# Mutating a minibinder against an EGF-like domain-containing protein

The target is an EGF-like domain-containing protein from Chitinophagaceae.

Target sequence: MKFWKHSLLAGSIFLGIASTVTYTSCIHDSCKTLMCRNGGTCDGELCLCPDGWQGTQCEIASGDKFIGTYDGQTKVNSDPVRIDSAKVYYISGEDTPTTIETIIYSRKPEKLSGKAVLDHMYINNAPGKTITYKYLGEGKIEILIDEMVDGNRVITNISGTKR

Starting minibinder: NLKEIIKKKVDEALEEFDQLLVNSKKSKKINELILEFLRIAQRASQAAEVGTPKAEKIAKKLLKKLEKLKKKIIKKIKKNSQ

Predicted complex (target, then binder):
């Protein structure tokens, strides 16, 4: 249904010796000089980041790119596409900003929470459903919900663009 | 270049999973394997981003692990299909 052509943000890092945008300057010989943040664990030459963190030292909250209000559409199974929206935000009161919550307008009052991994977010599901997010780049997301409703499998695909 | 190759392979794998899952029964085990795939993909992308010879060797090893896990996931989805 939706195009997945804008998953470029995770790879857009520019470092260089003499060039503007073609080099990454990273020196990580050993764990002696590599300080992993936010619960990351050094494994020789790179940090193993917990869910919700990324970057060479786990210093970037992976959810940041998902935060916002989205306008778009929802498709349920083979039903006609309908207008929808979603609001994605960090849960307030947390010591670290890694757990994000989503409210999808057509599914109110349901609140979905999870953590981002790379360009995806997996929500740890209650029995009966699986939910994944993809960050498509340029403020676009896709949310796939796979669930059983009264014995019937219902697949809902929400796509949206950040306001 | 290696970062872009990893990204392309990961995106293609995830698209294939999504297509196959339409006809598969819901499975907690399959969901856990896909999450493991994503975590390995994150590490591979990170290693390619560091870009040193040692890090590139690590990224290539992880890419091979991703290919093996992709095949395992596809096999499980197909066995779980109606």
């Amino acid at each position: 249904m939706k195009f997945w052509k804008h998953s470029l943000l995770a790879g857009s890092i520019f470092l260089g010796i003499a060039s503007t945008v073609t080099y990454t300057s990273c020196i990580h010989d050993s764990c002696k000089t590599l300080m992993c943040r936010n619960g990351g664990t050094c494994d020789g030459e790179l940090c193993l980041c917990p869910d919700g963190w990324q970057g060479t030292q786990c210093e970037i909250a992976s959810g940041d790119k998902f935060i916002g209000t989205y306008d778009g559409q929802t498709k349920v199974n083979s039903d006609p596409v309908r207008i929808d929206s979603a609001k994605v935000y960090y849960i307030s009161g947390e010591d670290t900003p890694t757990t994000i919550e989503t409210i999808i307008y057509s599914r109110k009052p349901e609140k979905l929470s999870g953590k981002a991994v790379l360009d995806h977010m997996y929500i740890n599901n209650a029995p009966g459903k699986t939910i994944t997010y993809k960050y498509l780049g340029e403020g676009k997301i896709e949310i796939l919900i796979d669930e059983m409703v009264d014995g019937n499998r219902v697949i809902t695909n929400i796509s949206g663009t950040k306001r | 270049n290696l970062k872009e190759i990893i990204k392309k392979k990961v995106d293609e794998a995830l698209e294939e999973f999504d297509q196959l899952l339409v006809n598969s029964k819901k499975s907690k085990k399959i969901n856990e394997l896909i999450l493991e795939f994503l975590r390995i993909a994150q590490r591979a992308s990170q290693a390619a981003e560091v870009g040193t010879p040692k890090a590139e060797k690590i990224a290539k090893k992880l890419l091979k692990k991703l290919e093996k896990l992709k095949k395992k996931i596809i096999k499980k989805i197909k066995k779980n299909s109606q």

All structures and effects on binding described here are computed, and however believable they seem, none has been measured.

Design 1. A41K makes a poorer predicted binder than the starting sequence. Ala41, in the binder's second helix, only grazes the target's Leu118, and the much longer lysine does no more. Elsewhere, the binder's Leu35 gains a contact with target Val117, but its Gln46 loses a hydrogen bond to the backbone of target Gly55. The likely lesson is that a charge brought near a hydrophobic side chain, with no partner to pair with, earns little. The starting sequence remains the incumbent, the best design so far.

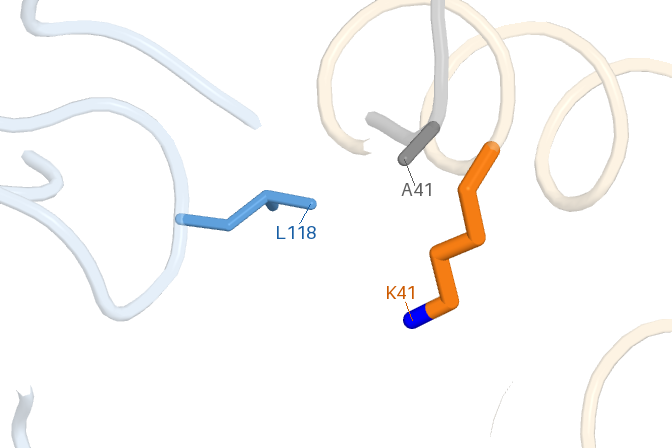
A41K beside target Leu118, with the old side chain in gray, the new one in orange and the target's residues in blue, as in all the close-ups. Each close-up shows one of several predicted models, with close polar atoms joined by dashes; the text counts only contacts that most of the models share.

Design 2. With L35I, predicted affinity is essentially unchanged. Leu35 in the binder's second helix rests against the target's Tyr122, and isoleucine does the same. The two side chains are equal in size and differ in where they branch, so this aromatic surface appears to accept either shape. With nothing gained, the incumbent keeps its leucine.

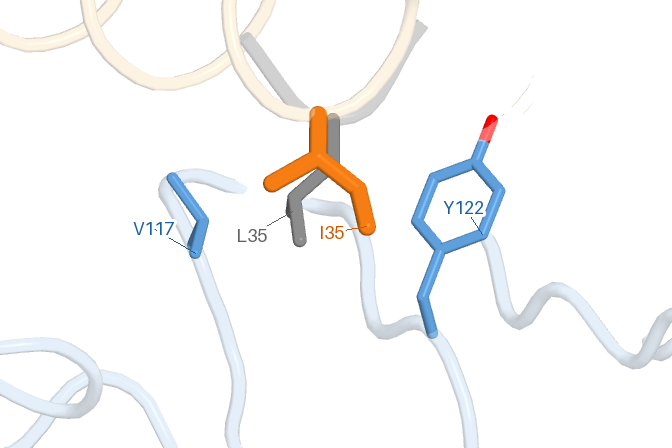
L35I with target residues Val117 and Tyr122.

Design 3. Q42N is expected to enhance affinity. Gln42, in the middle of the binder's second helix, hydrogen-bonds to the backbone of target Trp53 and leans on target Leu118. Asparagine keeps the hydrogen bond, although the Leu118 contact is absent from this model. The contacts alone do not explain the gain, but an amide that is one methylene shorter may make the same bond with less flexibility to give up. This design becomes the incumbent.

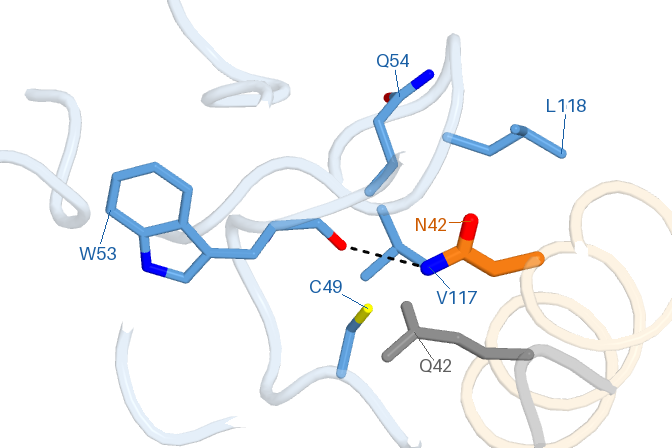
Q42N among target residues Cys49, Trp53, Gln54, Val117 and Leu118.

Design 4. Under N42D, the modelled interface deteriorates sharply. Aspartate touches the target's Leu118 but does not make the hydrogen bond to the Trp53 backbone. The binder moves on the target, its Leu38 parts from target His120, and its Gln46 loses hydrogen bonds to the backbone of target Cys47 and Gly55. Aspartate has nearly the shape of asparagine, but it carries a charge and cannot donate a hydrogen bond, which suggests that the neutral amide matters here. Asn42 stays.

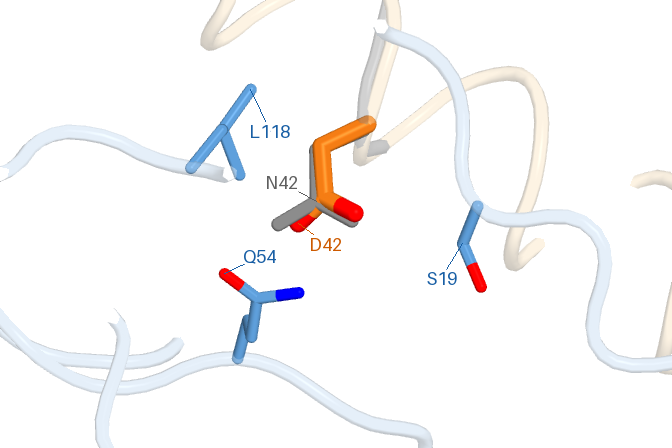
N42D with target Ser19, Gln54 and Leu118, the old binder superimposed on the new pose.

Design 5. K26G gives a better predicted binder. In the incumbent, Lys26 reaches from the loop between the binder's first two helices to touch the target's Gly128, Lys129 and Glu147, hydrogen-bond to the Gly128 backbone and form a salt bridge with Asp146. Glycine makes no lasting contact with the target. However, the binder's Asn31 now touches and hydrogen-bonds to target Asn124, and its Arg43 forms a salt bridge with target Asp43. A more flexible loop may let the second helix settle more favorably, outweighing what the lysine supplied. K26G joins Q42N in the incumbent.

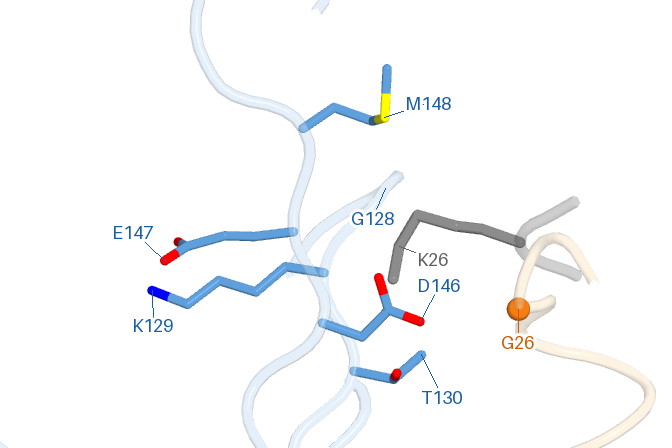
K26G near target residues Gly128, Lys129, Thr130, Asp146, Glu147 and Met148.

Design 6. By the model, N42F is far less likely to bind. In the incumbent, Asn42 both hydrogen-bonds to the target's Trp53 backbone and touches Leu118. Phenylalanine lies against target Ile17 and Leu118, but its ring cannot replace the hydrogen bond. The binder repositions, picking up contacts from its first helix to target Leu8 and Leu9 while losing the salt bridge from its Asp18 to target Lys134, along with contacts to target Asn124 and Val117. Added hydrophobic bulk seems a poor substitute for a small polar anchor, and the mutation is dropped.

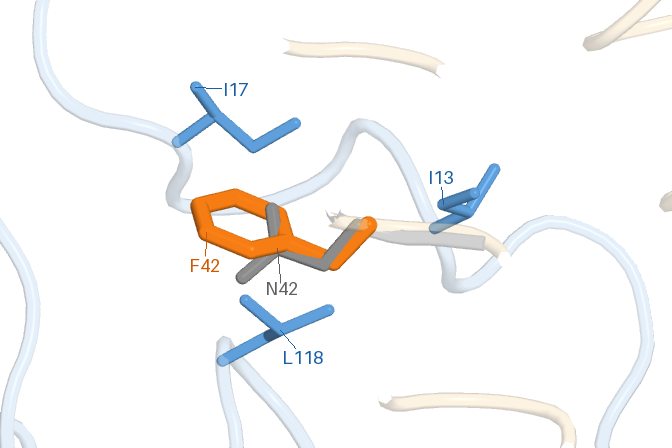
N42F with target Ile13, Ile17 and Leu118, the old binder overlaid on the new pose.

Design 7. K54D is expected to reduce affinity. Lys54, in the binder's third helix, lies against the target's Glu45, where a positive charge is a natural fit. Aspartate places a negative charge close to that glutamate instead. Repulsion between the carboxylates is the simplest explanation, and the incumbent retains lysine.

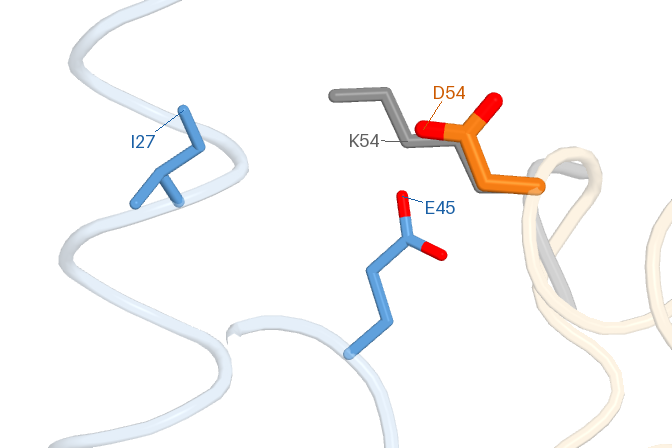
K54D with target residues Ile27 and Glu45.

Design 8. The modelled interface deteriorates with E49S. Glu49, late in the binder's second helix, sits against the target's Thr56, which the short serine hardly reaches. The binder also shifts, losing the contacts of its Asn31 with target Asn124 and the salt bridge from its Arg43 to target Asp43. Glutamate has no salt bridge with the target here, so its value may lie in its reach and in favoring a helix more than serine does. Glu49 is kept.

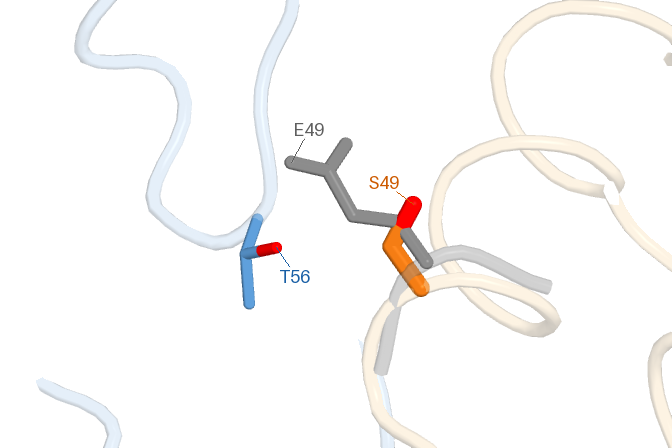
E49S beside target Thr56.

Design 9. N31Q makes the design more likely to bind, by the model. Asn31, early in the binder's second helix, hydrogen-bonds to the target's Asn124 and touches both that residue and Thr130. Glutamine keeps the Thr130 contact and hydrogen-bonds instead to the backbone of Ile131, in a target strand. The gain comes even though the binder's Ile34 and Leu38 lose touch with target Tyr122. The extra methylene plausibly lets the amide reach a backbone group, a more rigid partner than another side chain. The incumbent now carries Q42N+K26G+N31Q.

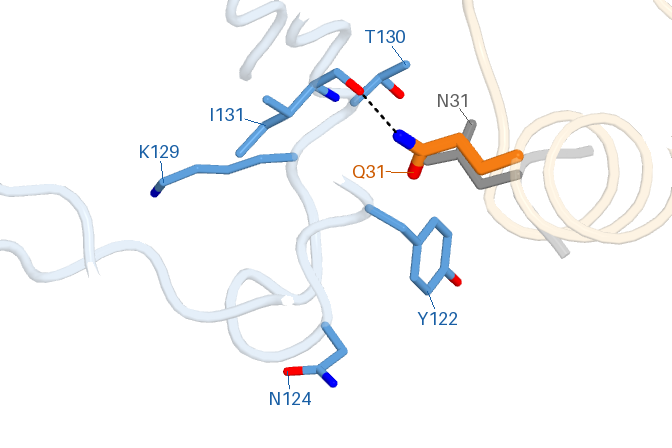
N31Q among target residues Tyr122, Asn124, Lys129, Thr130 and Ile131.

Design 10. D18N yields a poorer predicted binder. Asp18, in the binder's first helix, forms a salt bridge with the target's Lys134. Asparagine gives up that pairing and instead touches and hydrogen-bonds to target Thr132. Because the two side chains are so alike in shape, the loss points to the charge, for which a neutral hydrogen bond apparently does not compensate. The incumbent stands.

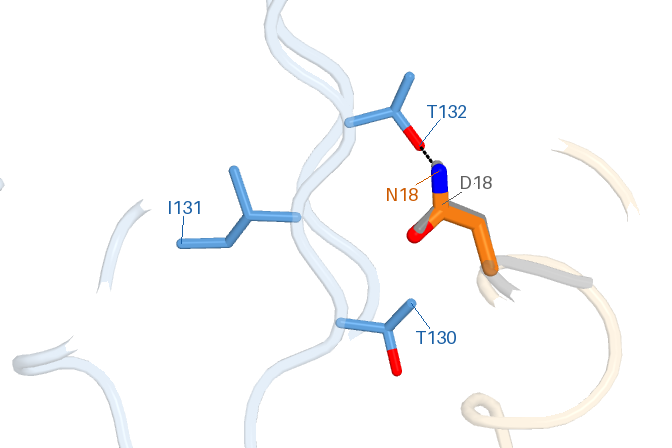
D18N with target Thr130, Ile131 and Thr132, the old binder superimposed on the new pose.

Design 11. Affinity is expected to fall with L14R. Leu14, in the binder's first helix, lies against the target's His120, whereas arginine only brushes His120 and Asp119 and forms no salt bridge with that aspartate. The binder's Asp18 adds a close contact with target Lys134, but its Gln46 loses a hydrogen bond to the backbone of target Thr56. A compact nonpolar side chain probably covers the histidine ring better than a long charged one. Leu14 remains.

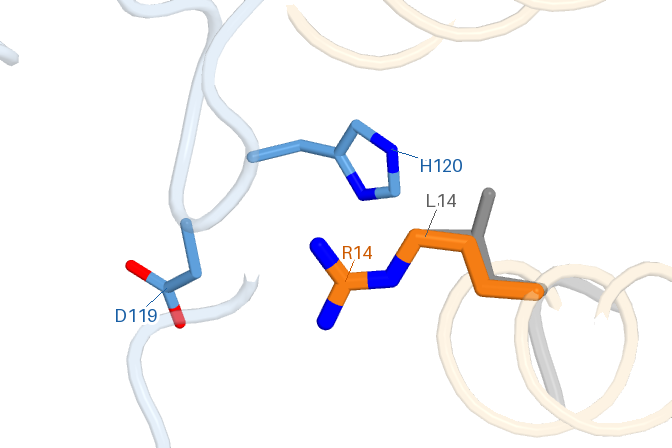
L14R beside target Asp119 and His120.

Design 12. D18S is a much poorer predicted binder. Serine cannot form the salt bridge to target Lys134 and touches target Thr130 instead, as the binder slides into a different position. Contacts appear from binder Asp11, Ile34 and Ser45 to target His120, Tyr122 and Leu118, respectively, while binder Gln31, Leu35 and Leu38 lose their hold on target Thr130, Tyr122 and His120. The salt bridge may therefore help to keep the whole binder in register. The mutation is not carried forward.

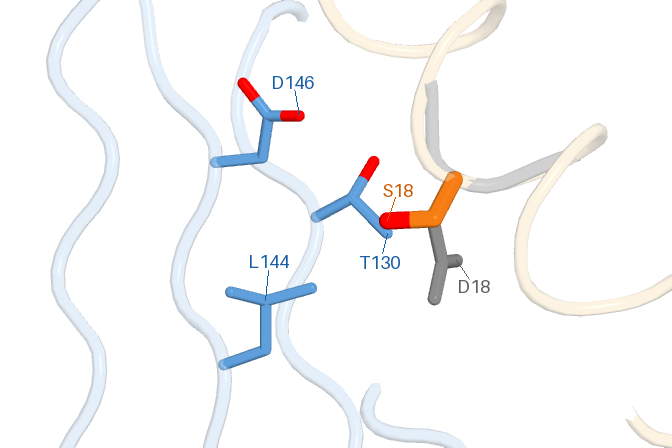
D18S with target Thr130, Leu144 and Asp146, the old binder overlaid on the new pose.

Design 13. D18V is expected to reduce affinity greatly. Valine exchanges the Lys134 salt bridge for a hydrophobic contact with target Leu144, and a new salt bridge from the binder's Lys7 to target Asp119 does not make up the difference. All three replacements for Asp18 remove the negative charge and all fare worse, with asparagine, the closest in shape, losing least. Valine's poor fit to helices may add to the cost. The incumbent keeps Asp18.

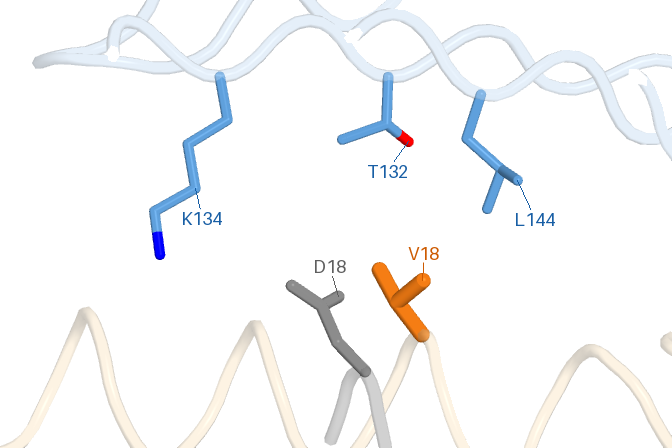
D18V with target residues Thr132, Lys134 and Leu144.

Design 14. R39G leaves the design far less likely to bind, by the model. Arg39, in the binder's second helix, forms a salt bridge with the target's Asp51, and glycine has no side chain to maintain any contact. The binder changes position, with its Arg43 losing the salt bridge to target Asp43 and its Ile58 leaving target Glu45. Unlike the loop glycine at position 26, this one falls inside a helix, so the cost could reflect both the missing charge pair and a less stable helix. Arg39 stays.

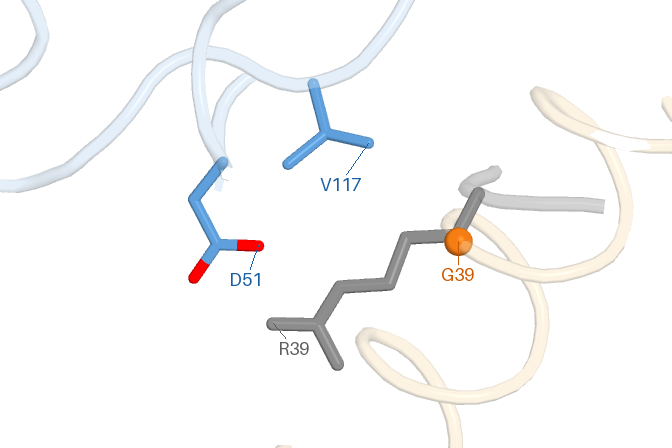
R39G with target residues Asp51 and Val117.

Design 15. With L38N, the modelled interface deteriorates badly. Leu38, in the binder's second helix, nestles against the target's Val117 and His120. Asparagine still touches Val117 but trades His120 for a contact and hydrogen bond with Tyr122. The binder shifts, and its Gln46 loses the hydrogen bond to the backbone of target Thr56. A polar amide is costly to strip of water, and this patch appears to need hydrophobic cover more than a new hydrogen bond. The incumbent is unchanged.

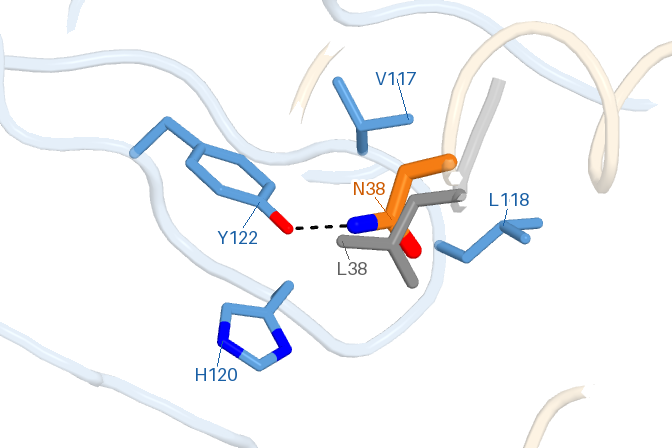
L38N among target residues Val117, Leu118, His120 and Tyr122.

The best design overall is design 9, K26G+N31Q+Q42N. It is a far better predicted binder than the starting sequence, and its interface is modelled with confidence.

Final minibinder: NLKEIIKKKVDEALEEFDQLLVNSKGSKKIQELILEFLRIANRASQAAEVGTPKAEKIAKKLLKKLEKLKKKIIKKIKKNSQ

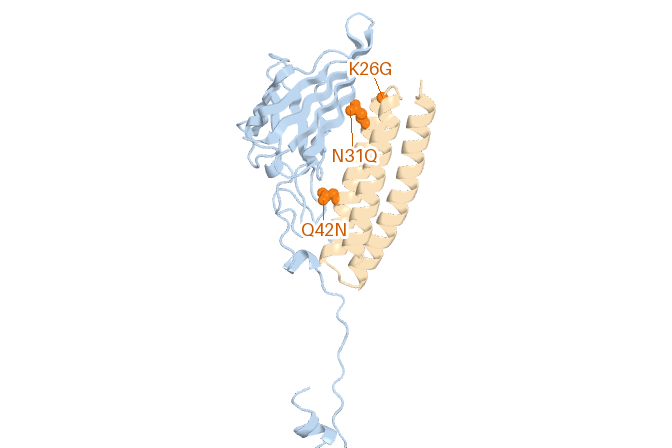
The whole final complex, with the target in pale blue, the binder in pale orange and the side chains that differ from the start as orange spheres.

Against this target, the predictions favor a binder whose second helix carries most of the interface, with neutral amides of the right length bonding to the target's backbone. That means asparagine at binder position 42 for Trp53 and glutamine at 31 for Ile131. The binder's Gln46, never itself mutated, plays a similar role at target Cys47, Gly55 and Thr56.

Around these bonds, the predictions favor complementary charges: binder Asp18 for target Lys134, Arg39 for target Asp51 and Lys54 for target Glu45. They also favor nonpolar cover for the target's Val117, His120 and Tyr122, from leucines at binder positions 14 and 38 and either leucine or isoleucine at 35. Glutamate at binder position 49 reaches target Thr56 better than serine, and glycine is preferred to lysine in the loop at 26.

The changes to avoid, by the model, are removing or reversing those paired charges, putting aspartate or a bulky ring at binder position 42, adding lysine at 41, and replacing the leucines at 14 or 38 with charged or polar residues. New contacts seldom make up for such changes, especially when the binder has to move to form them.